Mutations in a minibinder against a DUF2116 family Zn-ribbon protein

The target was a DUF2116 family Zn-ribbon domain-containing protein from Bacteroidota.

Target sequence: MEVRKCPVCENELRGRTDKKFCNPSCKSAFHYNAMLEQGQSFYARVDRHLKKNRQLLKKYNKAGKSTVRAAVLIEEGFNPKFFTHYWKNNEGSVYLFVYEFGFLSRMANGKKKYILITWQHYMEKN

Starting binder sequence: QFVFLFHGRLIILVQILEEREDGNVVTVDLYVLAFDRRRRPVANGTLRVEVRKNRNGEYDEQEVLAAIMQRAEDFFRSYFDFLRRHQ

Co-folded model of the target and the binder:
Amino acid sequence: MEVRKCPVCENELRGRTDKKFCNPSCKSAFHYNAMLEQGQSFYARVDRHLKKNRQLLKKYNKAGKSTVRAAVLIEEGFNPKFFTHYWKNNEGSVYLFVYEFGFLSRMANGKKKYILITWQHYMEKN
Amino acid sequence: QFVFLFHGRLIILVQILEEREDGNVVTVDLYVLAFDRRRRPVANGTLRVEVRKNRNGEYDEQEVLAAIMQRAEDFFRSYFDFLRRHQ
């Protein structure tokens, strides 16, 4: 009779049969070690995501400010979890940037949309 | 899991470990891992951030990401100042 064990700490897993890790720390350590074992691919994967995201944001950023349905960007490969920095406007809204192109999610008429903007020099000042 | 490039020098990986709710405030525990350009881990740790729920009773992921980036800036500020002085 086999005892299910956590792949990180090797303690017995108790509870639900779909549980894979004892706790969140073990889960994080597992993913950290997996990324280290990937070696060169981690940096290249991040770079690929950022390049793709920048290309898509540039494509849909017409005339310096535009709005696009999130589904359109996501379908074409945009991954909003990869970005380089943020900027908060005077009203407290947070724009995420992929280099010079920024995006902000909003709901409009029941659909998720991205408001796209371009980096301006004044945003460099805190 | 979120990934960002901090000040053009570090790749920051963030994982949400746990979310807890107390009224209108959500406390989020995070694991943070920083890599340098040679893909060596140079720092890790856990952070706790508090985020206020929106009108729908949910928290905004972009607010969490901004809070993480602010905490990363504060945490790494002395490291970047050190690098600047020893150029």

Every structure and binding outcome here came from computational prediction, and none was measured.

The first mutant changed glutamine 62 to phenylalanine in the binder's helix, and as I read the prediction, it was a large gain for binding. The starting design could not be placed reliably on the target, but now Phe62 lay against target Val94, Leu96, Phe103, Leu104 and Ser105. This mostly hydrophobic patch of sheet presumably anchored an aromatic ring better than a polar amide. The mutation was kept.

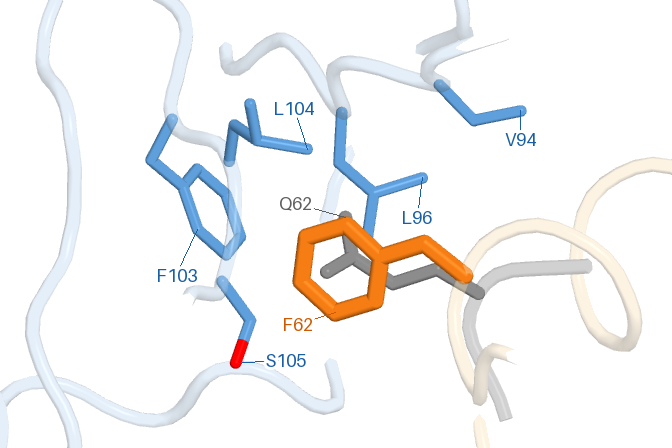
Glutamine 62 to phenylalanine, with the old side chain gray, the new one orange, and target Val94, Leu96, Phe103, Leu104 and Ser105 blue. Dashes in these pictures mark polar contacts in a single prediction; a bond that most other predictions lack is treated as absent in the text.

With glutamine 1 to valine at the N-terminus and phenylalanine 4 to asparagine in the first strand, affinity was expected to decrease from that of the best design so far. Val1 rested on target Lys81, which the glutamine had only grazed. Asn4 traded the ring's packing against target Phe83 for a backbone hydrogen bond and contact with target Leu50. The binder also shifted, so neither mutation could be blamed alone, and both were dropped.

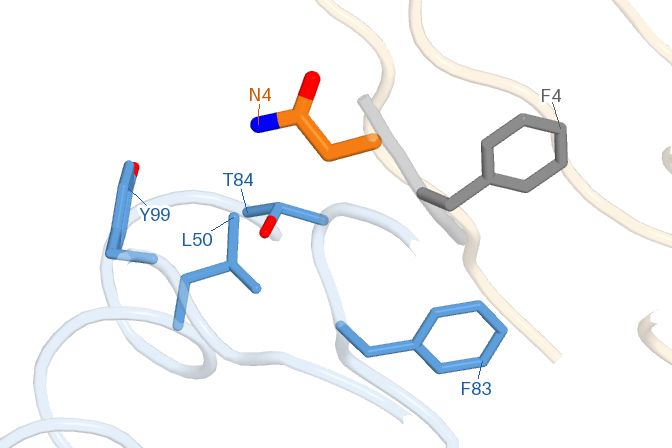
Phenylalanine 4 to asparagine, with target Leu50, Phe83, Thr84 and Tyr99.

When valine 3 to serine was applied to the first strand, modelled binding went down. Val3 had nestled among target Phe42, Val46 and Phe82 while its backbone paired with Lys81 and Phe83. Serine retained only the Phe82 contact and the Lys81 bond, probably being too small and polar for that hydrophobic site. Valine stayed.

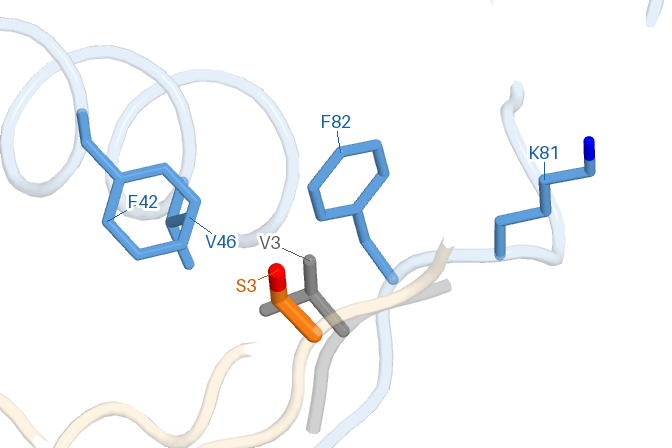
Valine 3 to serine, with target Phe42, Val46, Lys81 and Phe82.

Predicted affinity for the glutamine 70 to aspartate mutant went up. This helix position already formed a hydrogen bond to target Tyr86, and aspartate preserved it while also lying against the tyrosine. A short carboxylate is a good partner for a phenolic hydroxyl, which may explain the gain. Asp70 was carried forward with Phe62.

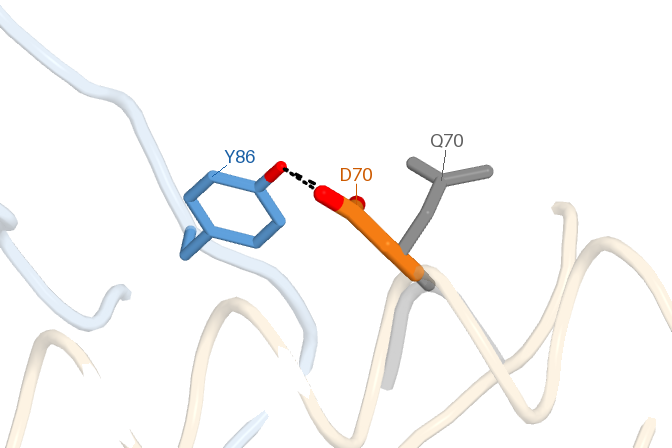
Glutamine 70 to aspartate, with target Tyr86.

Phenylalanine 62 to tyrosine with glutamate 63 to lysine, both in the helix, was by my reading a predicted loss for binding. Tyr62 held the hydrophobic contacts but lost target Ser105, while Lys63 leaned on target Val94, which glutamate had only brushed. The added hydroxyl may have fitted poorly, though the charge reversal could also have mattered. Neither was kept.

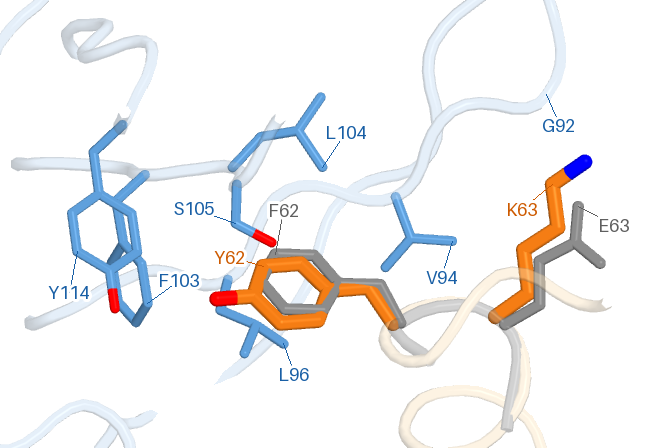
Phenylalanine 62 to tyrosine and glutamate 63 to lysine, the old binder overlaid on the new pose, with target residues including Val94, Leu96 and Ser105.

In the case of valine 3 to glutamate with methionine 69 to asparagine, computed affinity decreased sharply. Glu3 made no lasting contact, the strand's backbone bonds to target Lys81, Phe83 and Thr84 disappeared, and the binder moved. In the helix, Asn69 still reached target Phe83 and Tyr86 but lost His85. Both mutations put polar groups where nonpolar ones had packed, a plausible cause, and both were discarded.

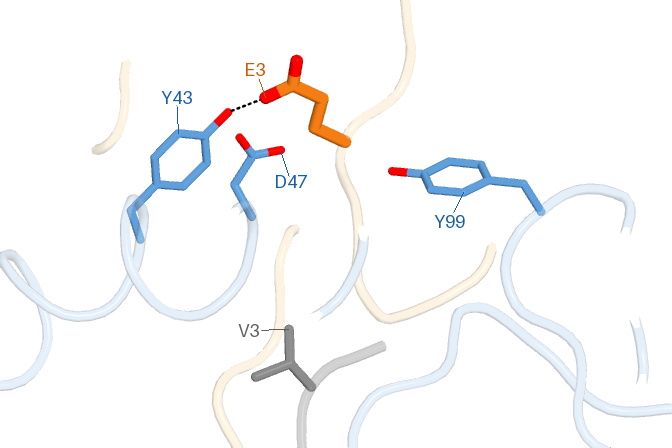
Valine 3 to glutamate, the old binder overlaid on the new pose, with target Tyr43, Asp47 and Tyr99.

When phenylalanine 4 to valine was made in the first strand, predicted binding went far down. Valine still touched target Phe83, but binder Leu5 switched its backbone bond from target Thr84 to Phe83, and binder Met69 left target His85. I suspect the ring's bulk had helped position strand and helix together. Phe4 was retained.

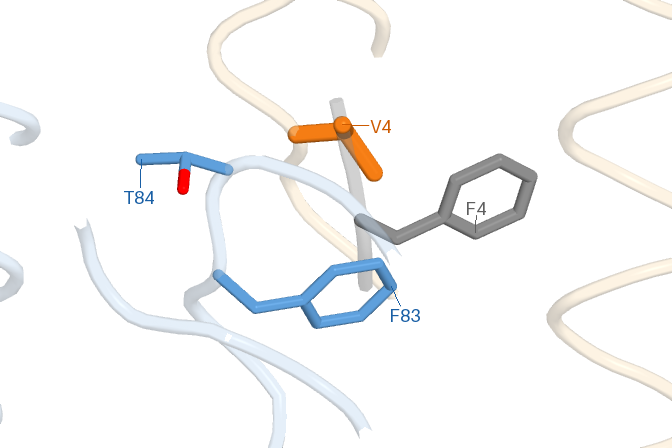
Phenylalanine 4 to valine, with target Phe83 and Thr84.

For the mutant combining phenylalanine 35 to valine in the third strand and arginine 39 to serine in the following loop, predicted affinity rose. Val35 kept target Phe42 and exchanged Tyr43 for Tyr32. Arg39 had lain across target Gly39, Gln40 and Tyr43, whereas Ser39 hydrogen-bonded to target Ser41, to the backbone of Phe42 and Tyr43, and through its own backbone to Tyr32. A small hydroxyl suits the exposed backbone at the start of a helix, although the credit could not be divided. Both mutations joined the best design so far.

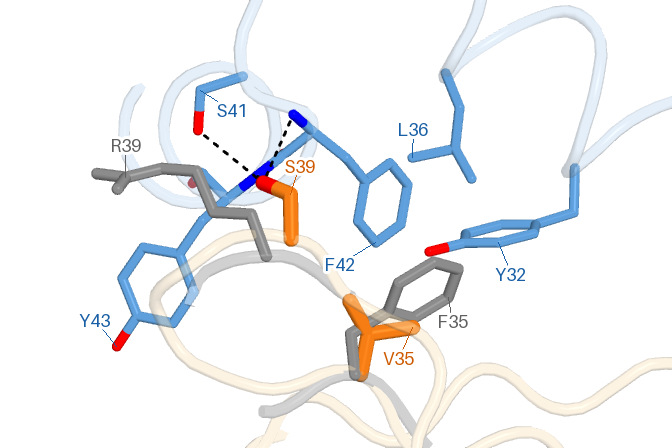
Arginine 39 to serine and phenylalanine 35 to valine, the old binder overlaid on the new pose, with target Tyr32, Leu36, Ser41, Phe42 and Tyr43.

Leucine 5 to methionine was, as I saw it, a non-event for predicted binding. This first-strand leucine had contacted target Leu50 and Thr84. Methionine kept Leu50, reached Tyr43 in place of Thr84 and made a backbone bond to Phe83. It looked like an even trade between similar hydrophobic residues, and leucine remained.

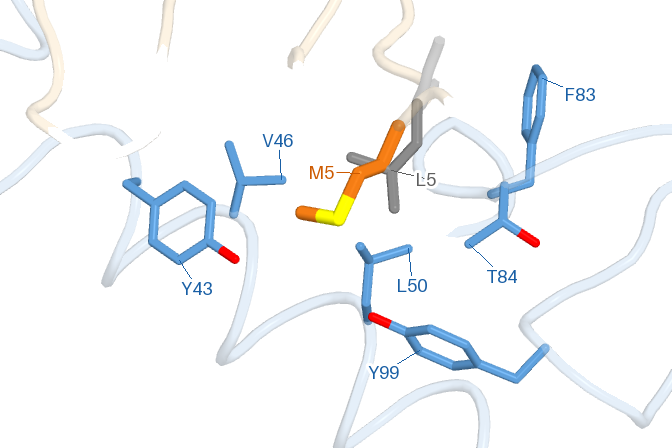
Leucine 5 to methionine, with target residues including Tyr43, Leu50, Phe83 and Thr84.

With arginine 9 to asparagine and phenylalanine 62 to arginine, affinity was expected to decrease greatly. Loop position 9 had no stable hold on the target either way. Arg62 kept target Val94 and Leu104 but lost Leu96, Phe103 and Ser105, and a new salt bridge from binder Glu63 to target Lys88 did not compensate. Placing a charge on the hydrophobic patch was the likelier cause. The pair was dropped.

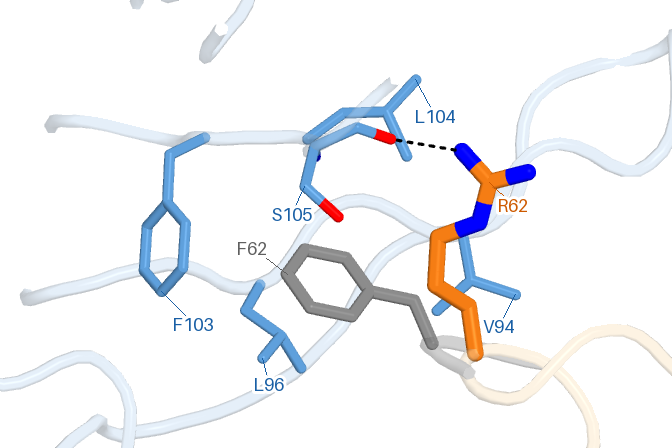
Phenylalanine 62 to arginine, with target Val94, Leu96, Phe103, Leu104 and Ser105.

When leucine 65 to glutamate was applied to the helix, computed binding stayed flat. Glutamate still met target Phe83 and added Leu96, perhaps through its methylene groups. Binder Asp60 gained contacts with target Ser93 and Val94, while binder Ser39 and Pro41 lost theirs with target Tyr32. These changes may have cancelled out, and Leu65 stayed.

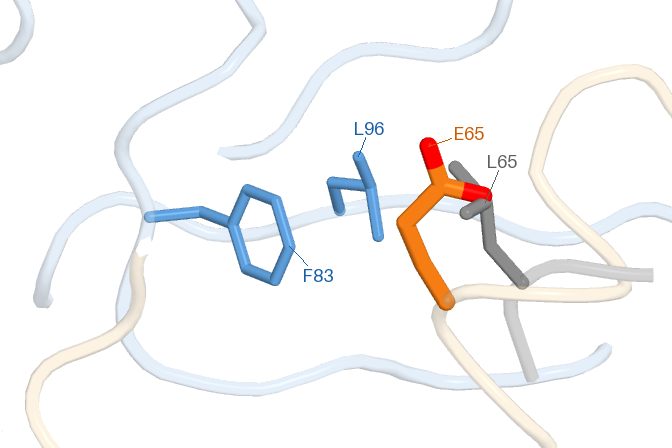
Leucine 65 to glutamate, with target Phe83 and Leu96.

Predicted affinity for the alanine 66 to glycine mutant fell steeply. The alanine methyl had sat against target Tyr86 and Val94, whereas glycine only skimmed Tyr86. Removing it probably left a gap, and glycine's flexibility may also have weakened the binder's helix. Alanine was retained.

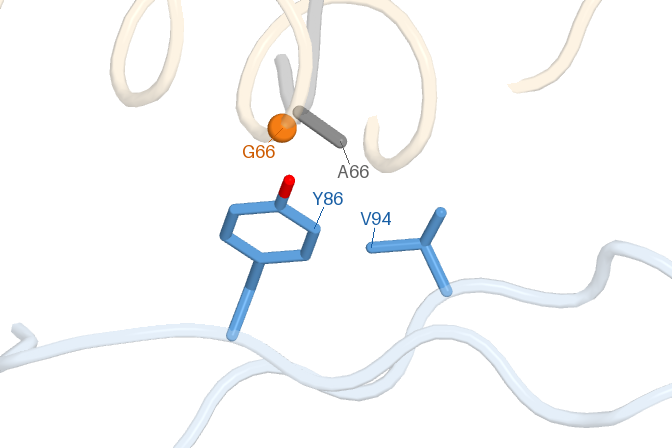
Alanine 66 to glycine, with target Tyr86 and Val94.

I read valine 3 to proline with phenylalanine 62 to tyrosine as a loss for modelled binding. Proline still contacted target Val46 and Phe82, but the backbone bonds to Lys81 and Phe83 were gone, consistent with its missing amide hydrogen and constrained backbone. Tyr62 again lost target Ser105. Either could have contributed, and neither was kept.

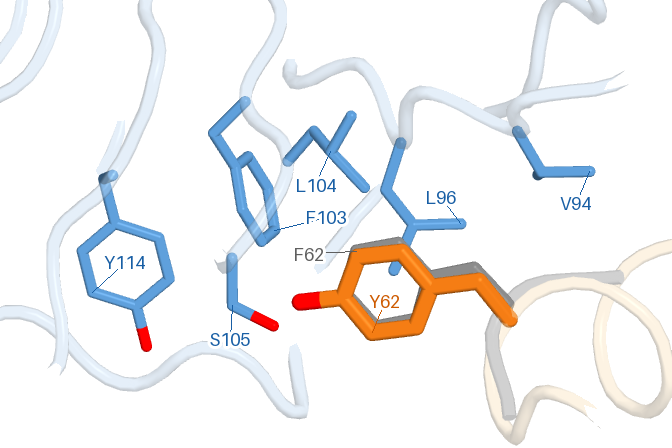
Phenylalanine 62 to tyrosine, with target Val94, Leu96, Phe103, Leu104, Ser105 and Tyr114.

With phenylalanine 6 to lysine in the first strand and arginine 37 to serine in a loop, affinity was predicted to increase. Phe6 had made no consistent contact, but Lys6 ran along target Tyr43 and Leu50, formed a salt bridge with Asp47 and paired its backbone with Phe83. Position 37 touched target Tyr43 before and after. The strand apparently slid by one residue, with binder Phe4 taking over Val3's place at target Val46 and Val3 moving onto target Phe83. Lysine's aliphatic stem and charged tip seemed well matched to this surface, but it was not tested alone. Both mutations were carried forward.

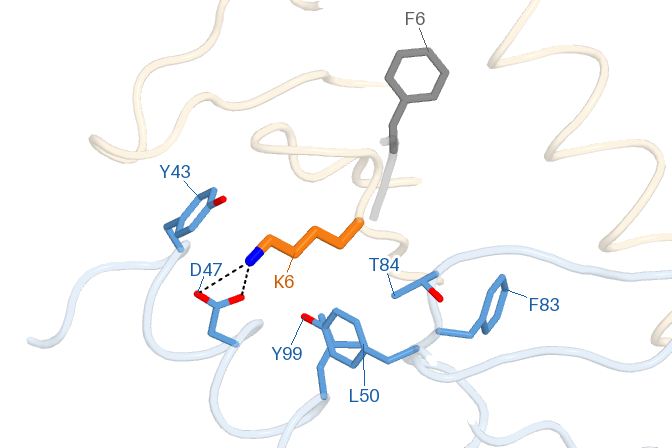
Phenylalanine 6 to lysine, the old binder overlaid on the new pose, with target residues including Tyr43, Asp47, Leu50 and Phe83.

When valine 3 to alanine and glutamate 63 to tyrosine were introduced, modelled binding went down. Ala3 settled against target Val46 and Phe82 and paired with the backbone of Lys81 and Phe83, while binder Phe4 left target Phe42 and Val46. In the helix, Tyr63 made fuller contact with target Val94. The strand seemed to have returned to its earlier register, leaving a methyl where a ring had been, which may have been the cost. Both were set aside.

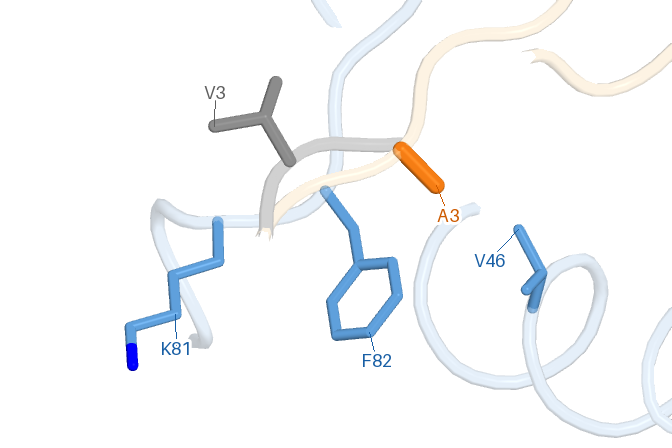
Valine 3 to alanine, the old binder overlaid on the new pose, with target Val46, Lys81 and Phe82.

For arginine 55 to proline with glutamate 63 to glutamine, predicted affinity declined. Loop position 55 stayed off the interface, and position 63 only grazed target Gly92 and Val94 in either form, so the local contacts did not explain the result. Further away, binder Val3 again replaced Phe4 at target Val46. The best design so far was unchanged.

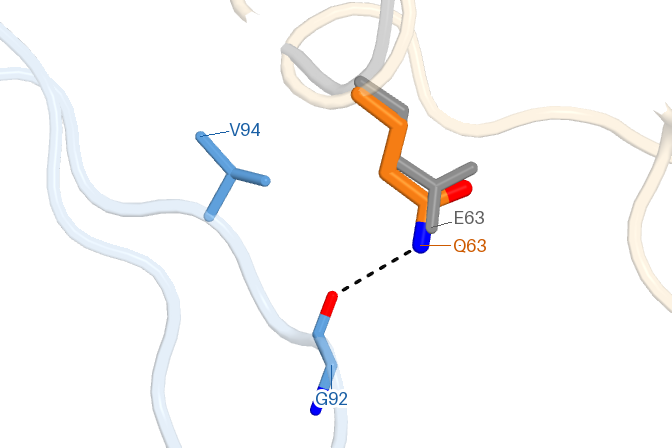
Glutamate 63 to glutamine, with target Gly92 and Val94.

Tyrosine 79 to phenylalanine, to my eye, made no real difference to computed binding. Neither ring engaged the target from this position late in the helix, so the hydroxyl presumably had no role at the interface. Tyrosine stayed.

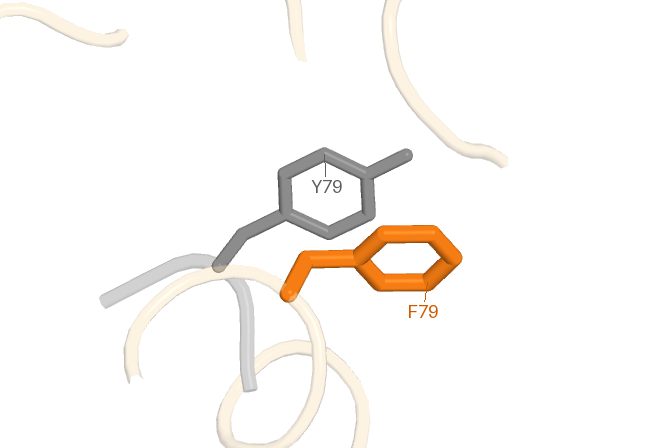
Tyrosine 79 to phenylalanine, with no target residue near enough to draw.

In the case of proline 41 to valine, affinity was expected to stay put. Both residues rested on target Tyr32 from this loop position, suggesting that either small nonpolar side chain would serve. Binder Leu65 lost contact with target Leu96 at no evident cost. The mutation was not adopted.

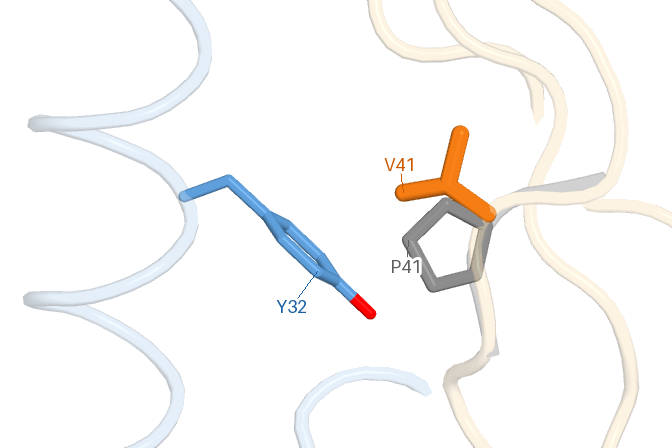
Proline 41 to valine, with target Tyr32.

The best design overall carried phenylalanine 6 to lysine, phenylalanine 35 to valine, arginine 37 to serine, arginine 39 to serine, glutamine 62 to phenylalanine and glutamine 70 to aspartate. Its predicted binding was far better than the starting design's, and its interface was modelled with confidence.

Final binder sequence: QFVFLKHGRLIILVQILEEREDGNVVTVDLYVLAVDSRSRPVANGTLRVEVRKNRNGEYDEFEVLAAIMDRAEDFFRSYFDFLRRHQ

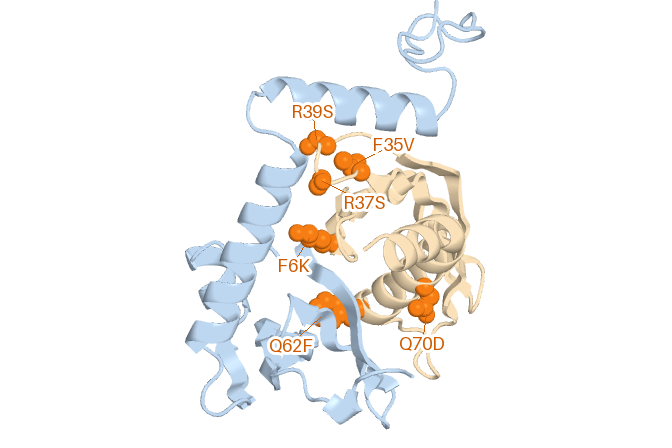
The whole final complex, with the target pale blue, the binder pale orange and the side chains that differ from the start as orange spheres.

Taken together, the predictions favored a binder helix lying closely against the target's sheet. That meant phenylalanine at 62 on the hydrophobic patch around target Val94, Leu96 and Phe103, an alanine methyl at 66 against Tyr86 and Val94, and aspartate at 70 bonded to Tyr86. Binder Leu65 and Met69 covered target Phe83, although position 65 tolerated glutamate.

They also favored a first strand paired with the backbone of target Lys81 and Phe83, with valine at 3, a large aromatic at 4 facing target Phe42, Val46 and Phe82, and a hydrophobic residue at 5. Lysine at 6 reaching target Asp47 and serine at 39 bonding to the backbone of target Phe42 and Tyr43 belonged to the favored design too, though they arrived alongside binder Ser37 and Val35, respectively. The predictions argued against glycine at 66, serine at 3 and valine at 4. Less certainly, because the evidence came from double mutants, they disfavored tyrosine or arginine at 62, glutamate, proline or alanine at 3, and asparagine at 4 or 69.